This site asks a binder to cover greasy leucine, valine and phenylalanine side chains while satisfying the backbone groups and charges among them. It lies on strands and loops of a ubiquitin-like domain-containing protein from Cuscuta sect. Cleistogrammica.

The target: MMMMMMMVAVEILTGRWFNVLLGDGATVLDLKKEICVQDKQLPRDRLVLVMDGGGEEQCLMSDDGALLADYGVGDGSHVYLFFTLPPSATSHC

The starting binder, a nanobody numbered sequentially along its chain: EVQLVESGGGLVQAGESLRLSCAASGSSLPIDDAGWYRQPPGKQREGVAAIYADGRTDYAESVKGRFAISKANAKNTVYLQMNSLRPEDTAVYYCKVLWGYRLYWGQGTQVTVSS

Co-folded model of the target and the binder:
Amino acid sequence: MMMMMMMVAVEILTGRWFNVLLGDGATVLDLKKEICVQDKQLPRDRLVLVMDGGGEEQCLMSDDGALLADYGVGDGSHVYLFFTLPPSATSHC
Amino acid sequence: EVQLVESGGGLVQAGESLRLSCAASGSSLPIDDAGWYRQPPGKQREGVAAIYADGRTDYAESVKGRFAISKANAKNTVYLQMNSLRPEDTAVYYCKVLWGYRLYWGQGTQVTVSS
């Protein structure tokens, strides 16, 4: 019975970044919740996450219910955090 | 195709100022969030300043009070005003922008501050 954990680096444009520890089955929403735990001033419904896959590949993490692994996010991954309206955010958090 | 062109780098002496520009072309959509990063020689890349779609700005502690980021949406251009430059500010400076939910970045511009 082994719980696999991953550490994800989250970076904002100011050069501040922080590590978030999550289970390997965590969702995008779980990551957003942990970001808000670490910075309570951030509005969860205004967080946009982009996975930097290297080179010219990048992945907008637009589905809060999706697994982080579905976007290629794992241990040691680096994601960018932006503060704008997510796609389709007007009807839902 | 979206193109980012950084300019304004160069060689200056400590205490002097530079203004970096990052101009986006290839779309009429405004820039949402934008930021400047730098990579000092032999060190890891670090973020410097950001300006967000709602107009908020944020800065790395090492540049607060010396650097100012701004955005001219009509020109799709982001600026970094760098005052009171120090030798430790020497780096390649990169602009990154969120535009249409895609992240774009440029090739970088060299800033060298001699003592």

All structures, and all verdicts on whether binding rises, falls or holds, are computed rather than measured. Each mutant is compared with its parent sequence, the best design so far.

## Mutant 1

Is binding preserved with D33Y and L98Y? No, it is predicted to fall. In the parent sequence, Asp33 in CDR1 and Leu98 in CDR3 both rest against target Phe82, and Asp33 hydrogen-bonds to the backbone of target Phe83. Two tyrosines may crowd this spot, but the mutant cannot be placed reliably.

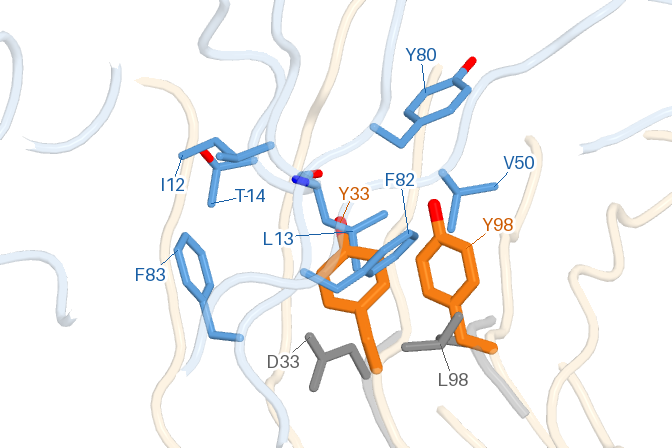
D33Y and L98Y laid onto the parent's pose near target Phe82 and Phe83, with old side chains gray, new ones orange and target residues blue. In every panel, a dashed line is a polar contact in that particular model; a bond that most other predictions lack is treated as absent in the text.

## Mutant 2

What is the likely effect of R56S and L98F? Likely no real difference in predicted binding, so neither is kept. Binder position 56, in CDR2, makes no lasting contact either way, while Phe98 extends beyond target Phe82 to Val48 and Val50.

Losses elsewhere may offset this. Binder Asp54 gains a salt bridge to target Arg46, but binder Asp58 loses one to target Arg16, and binder Tyr101 stops packing against target Leu85 and Pro86.

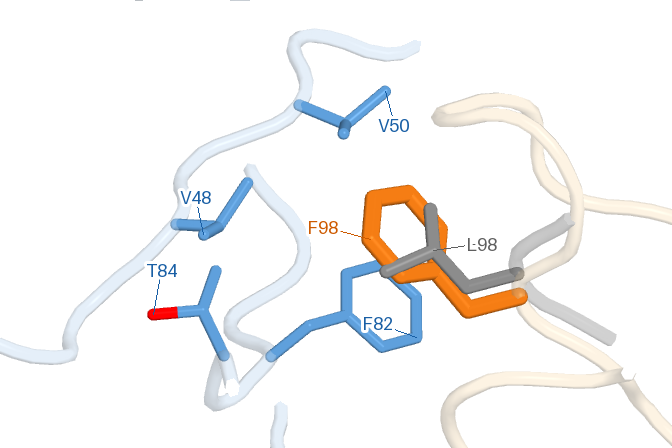
L98F beside target Val48, Val50 and Phe82.

## Mutant 3

Can you tell whether D32S with D33V improves or worsens binding? The pair is predicted to worsen it, leaving no dependable pose. Binder Asp32 only grazes target Thr84, so suspicion falls on Val33, whose side chain cannot hydrogen-bond to the target backbone.

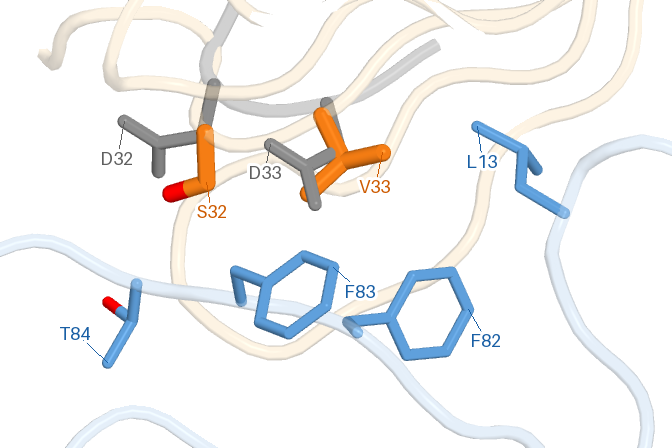
D32S and D33V near target Phe82, Phe83 and Thr84.

## Mutant 4

Does the mutant with Y101N and L103E bind more tightly than the parent sequence? No, less tightly by prediction. In CDR3, Tyr101 lies across target Val48, Leu60, Leu85, Pro86 and Pro87, and Leu103 covers target Tyr80 and Phe82. The new placement is uncertain, but a small amide and a charge probably suit this nonpolar surface poorly.

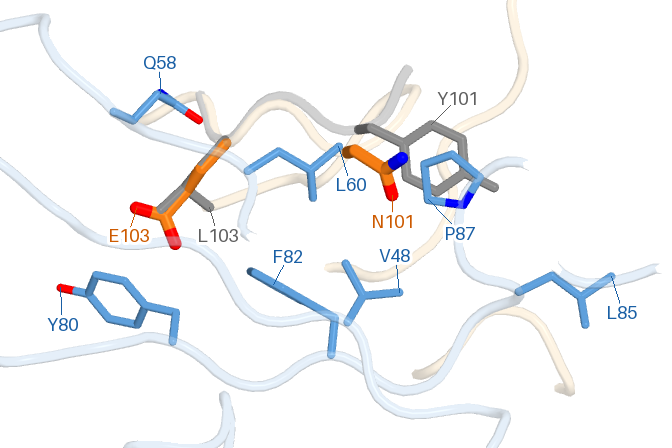
Y101N and L103E laid onto the parent's pose near target Leu60, Tyr80 and Phe82.

## Mutant 5

Is the mutant with K96V and L98F predicted to be the better binder? Yes, and both changes are carried forward. In CDR3, Lys96 hydrogen-bonds to target Tyr80, whereas Val96 sits against target Leu13. Binder Phe98 adds target Val48, Val50 and Thr84 to the existing Phe82 contact.

Since L98F is neutral alongside R56S, the gain may depend on replacing a charge with valine amid nonpolar groups, although neither change is tested alone.

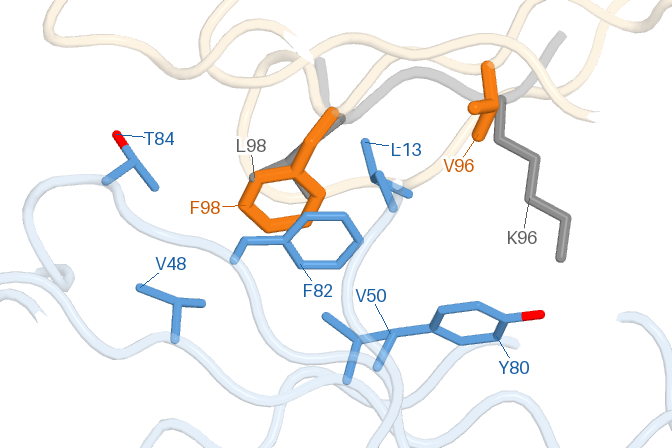
K96V and L98F with target Leu13, Val48, Val50, Tyr80 and Phe82.

## Mutant 6

Does binding survive D33M and D58S? No, the predicted loss is large, with no clear binding mode. Methionine lacks the polar group that binder Asp33 offers the target backbone. In CDR2, serine cannot reproduce Asp58's salt bridge to target Arg16. Either loss could matter.

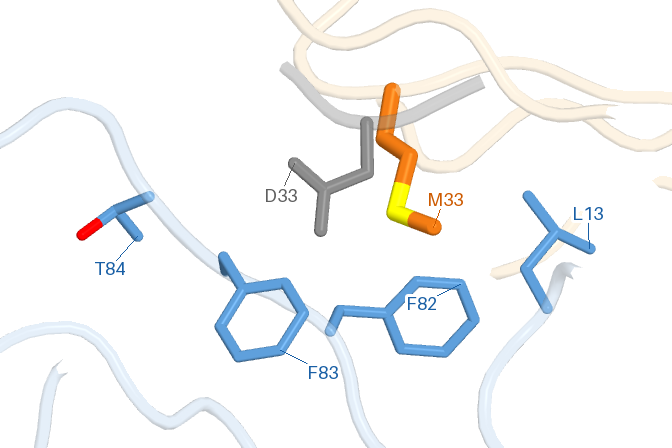
D33M near target Phe82 and Phe83.

## Mutant 7

What should we expect from A50S and F98W? A large predicted loss in binding. Ala50 in CDR2 touches target Leu13, and binder Phe98 fits among target Val48, Val50, Phe82 and Thr84. A hydroxyl beside leucine or a larger ring could disturb that fit, but without a trustworthy pose the cause stays open.

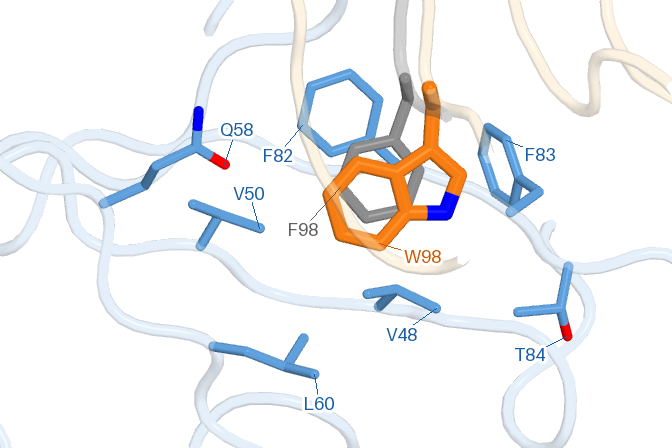
F98W near target Val48, Val50 and Phe82.

## Mutant 8

Do D33I, G35S and L103Q together improve or worsen binding? They worsen predicted binding greatly, and the model finds no convincing placement. Ile33 removes a hydrogen-bonding side chain, Ser35 adds bulk where CDR1 skims target Leu13, and Gln103 brings an amide to target Tyr80 and Phe82. Their effects cannot be separated.

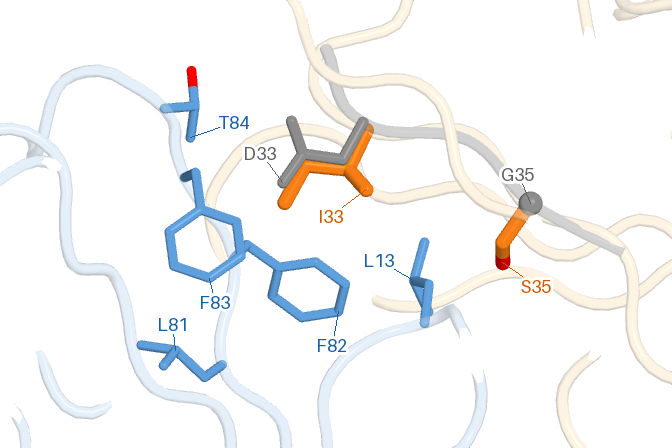
D33I and G35S laid onto the parent's pose near target Leu13, Phe82 and Phe83.

## Mutant 9

Do Y101L and L103V give tighter binding than the parent sequence? No, weaker binding is predicted. Binder Leu101 merely brushes target Leu60, losing tyrosine's broad packing and its hydrogen bond to the target Leu85 backbone. Binder Val103 keeps the backbone hydrogen bond to target Gln58 and the Phe82 contact, but trades target Tyr80 for Val50. Being hydrophobic seems insufficient without reach.

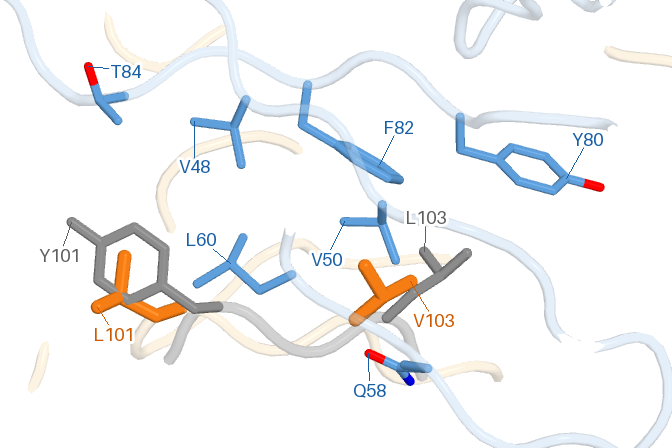
Y101L and L103V with target Val50, Gln58, Leu60 and Phe82.

## Mutant 10

Do Y52F and D58E make the better binder? Yes, predicted better, and both join the parent sequence. In CDR2, Phe52 keeps the contact with target Phe83 and adds Ile12. Binder Glu58 retains the salt bridge to target Arg16 and the packing against Thr14, to which it now also hydrogen-bonds. Dropping a hydroxyl may suit the nonpolar neighbors, and the longer acid may reach both polar partners more easily.

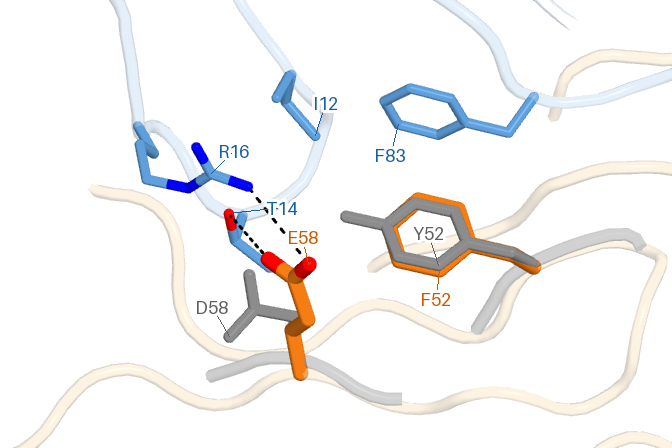
Y52F and D58E with target Ile12, Thr14, Arg16 and Phe83.

## Mutant 11

Is binding preserved with R56S and L103Q? No, it is predicted to drop sharply, and the pose becomes unreliable. Binder Arg56 hardly meets target Phe83, and R56S appears tolerated in mutant 2. The likelier cause is replacing binder Leu103 with a polar residue against target Tyr80 and Phe82.

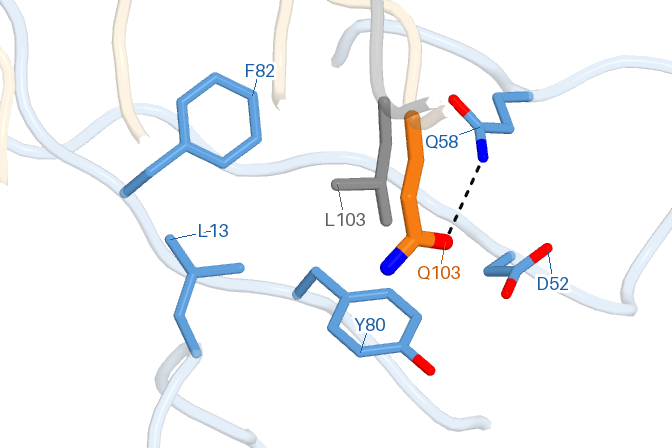
L103Q near target Gln58, Tyr80 and Phe82.

## Mutant 12

What is the likely effect of F98W and Y101N? Likely a loss in modelled binding. Binder Trp98 still covers target Val48, Val50 and Phe82, exchanging Thr84 for Leu60, so the larger ring can fit. Binder Asn101 keeps only target Leu60, giving up the prolines and the Leu85 hydrogen bond. That probably outweighs a new salt bridge from binder Asp54 to target Arg46.

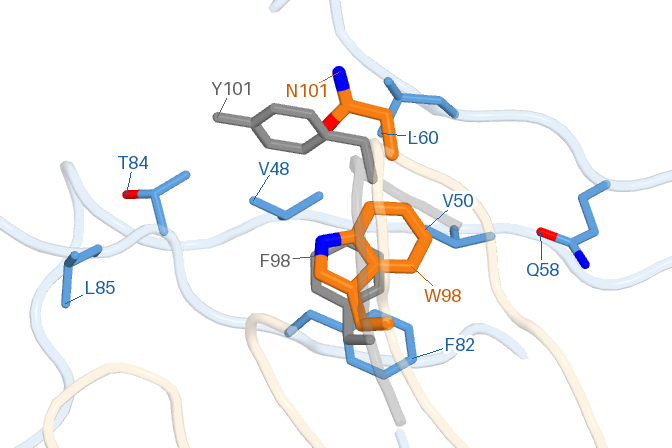
F98W and Y101N with target Val48, Leu60, Phe82 and Leu85.

## Mutant 13

Can you tell whether D33N with Y59F helps or harms binding? It is predicted to do great harm, leaving the placement unresolved. Binder Tyr59 scarcely reaches target Thr14, and Asn33 could in principle still hydrogen-bond to target Phe83. Aspartate's charge may matter, but the contacts do not explain so large a loss.

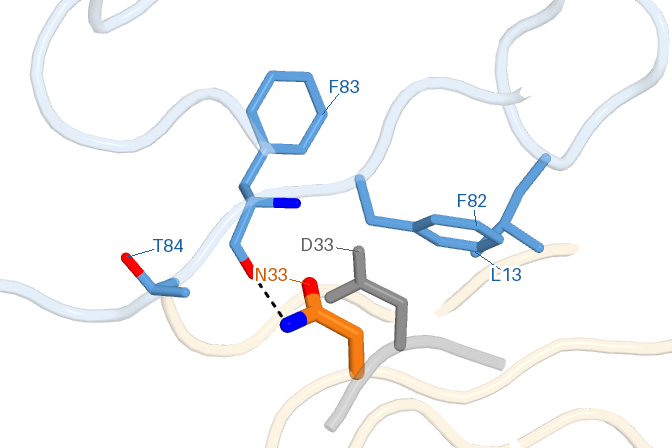
D33N near target Phe82 and Phe83.

## Mutant 14

Does the mutant with D33A and Y101F bind more tightly than the parent sequence? No, far less tightly by prediction. No reliable complex emerges, but both changes remove polar groups from residues that hydrogen-bond to the target backbone, at Phe83 and Leu85 respectively, which plausibly explains the loss.

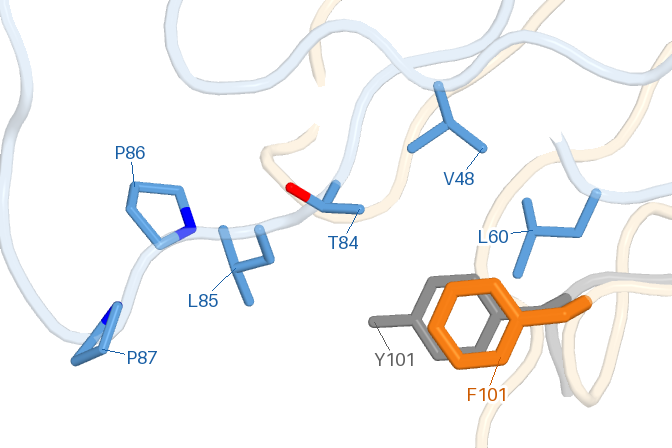
Y101F near target Leu85, Pro86 and Pro87.

## Mutant 15

Is the mutant with A50V and R102K the better binder? No, it is predicted to be far worse, with an uncertain pose. Binder Ala50 sits against target Leu13 and Thr14, where valine may not fit. Arg102 in CDR3 forms a salt bridge with target Glu57; lysine keeps the charge but might alter the geometry.

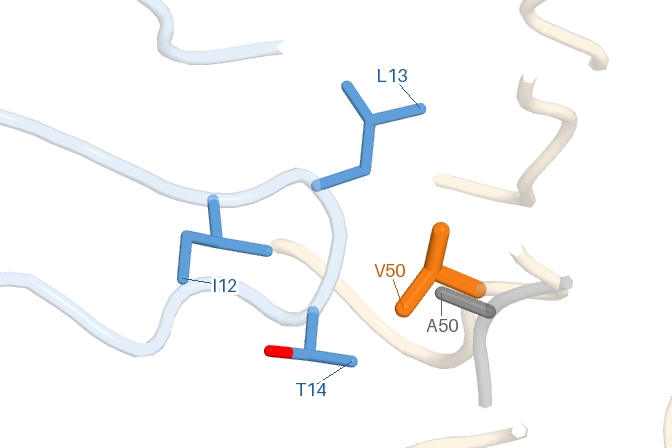
A50V beside target Ile12, Leu13 and Thr14.

## Mutant 16

Is binding preserved with A53W, R56S and W99M? Preserved and improved, by prediction, so all three are kept. Ala53 in CDR2 only skims target Arg46 and Phe83, whereas Trp53 lies against both and Pro43. Binder Asp33 also gains packing against target Phe83, though framework Tyr37 loses a hydrogen bond to the target Leu13 backbone.

Binder Ser56 and Met99 make no lasting contact, so the broad ring at 53 is the plausible contributor, though it is not isolated.

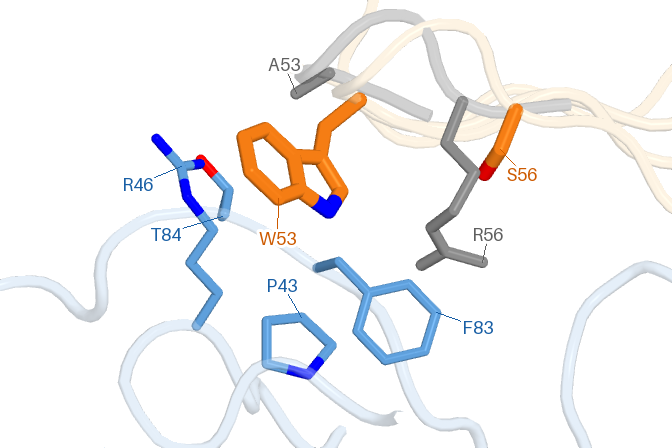
A53W and R56S with target Pro43, Arg46 and Phe83.

## What the target favors

Mutant 16 is the best design overall, carrying Y52F, A53W, R56S, D58E, K96V, L98F and W99M. It is predicted to bind far better than the start, with moderate confidence in the modelled interface.

Its sequence: EVQLVESGGGLVQAGESLRLSCAASGSSLPIDDAGWYRQPPGKQREGVAAIFWDGSTEYAESVKGRFAISKANAKNTVYLQMNSLRPEDTAVYYCVVFMGYRLYWGQGTQVTVSS

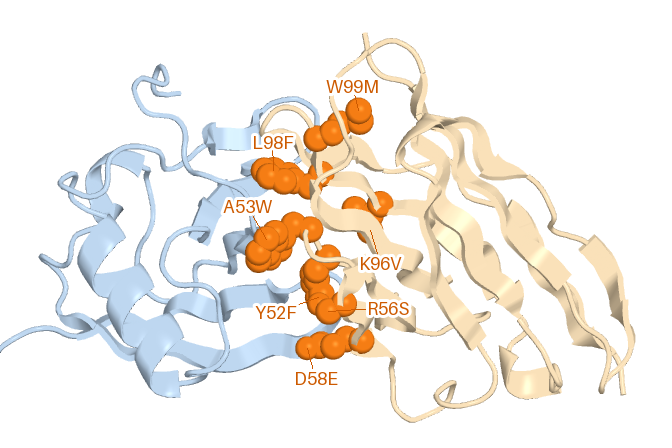
The final complex, with the target pale blue, the binder pale orange and side chains that differ from the start as orange spheres.

The predictions favor nonpolar cover for the target's Leu13, Val48, Val50, Tyr80 and Phe82, supplied by binder Ala50, Val96, Phe98 and Leu103, with aromatic rings at binder positions 52 and 53 around target Phe83. They also favor well-placed polar partners: binder Asp33 and Tyr101 for the target backbone, binder Glu58 for target Thr14 and Arg16, and the unvaried framework Tyr37 for target Glu11.

They disfavor replacing binder Asp33 or Tyr101, enlarging Ala50, or making position 103 polar. Every mutant that does so fares worse, although each also carries another change.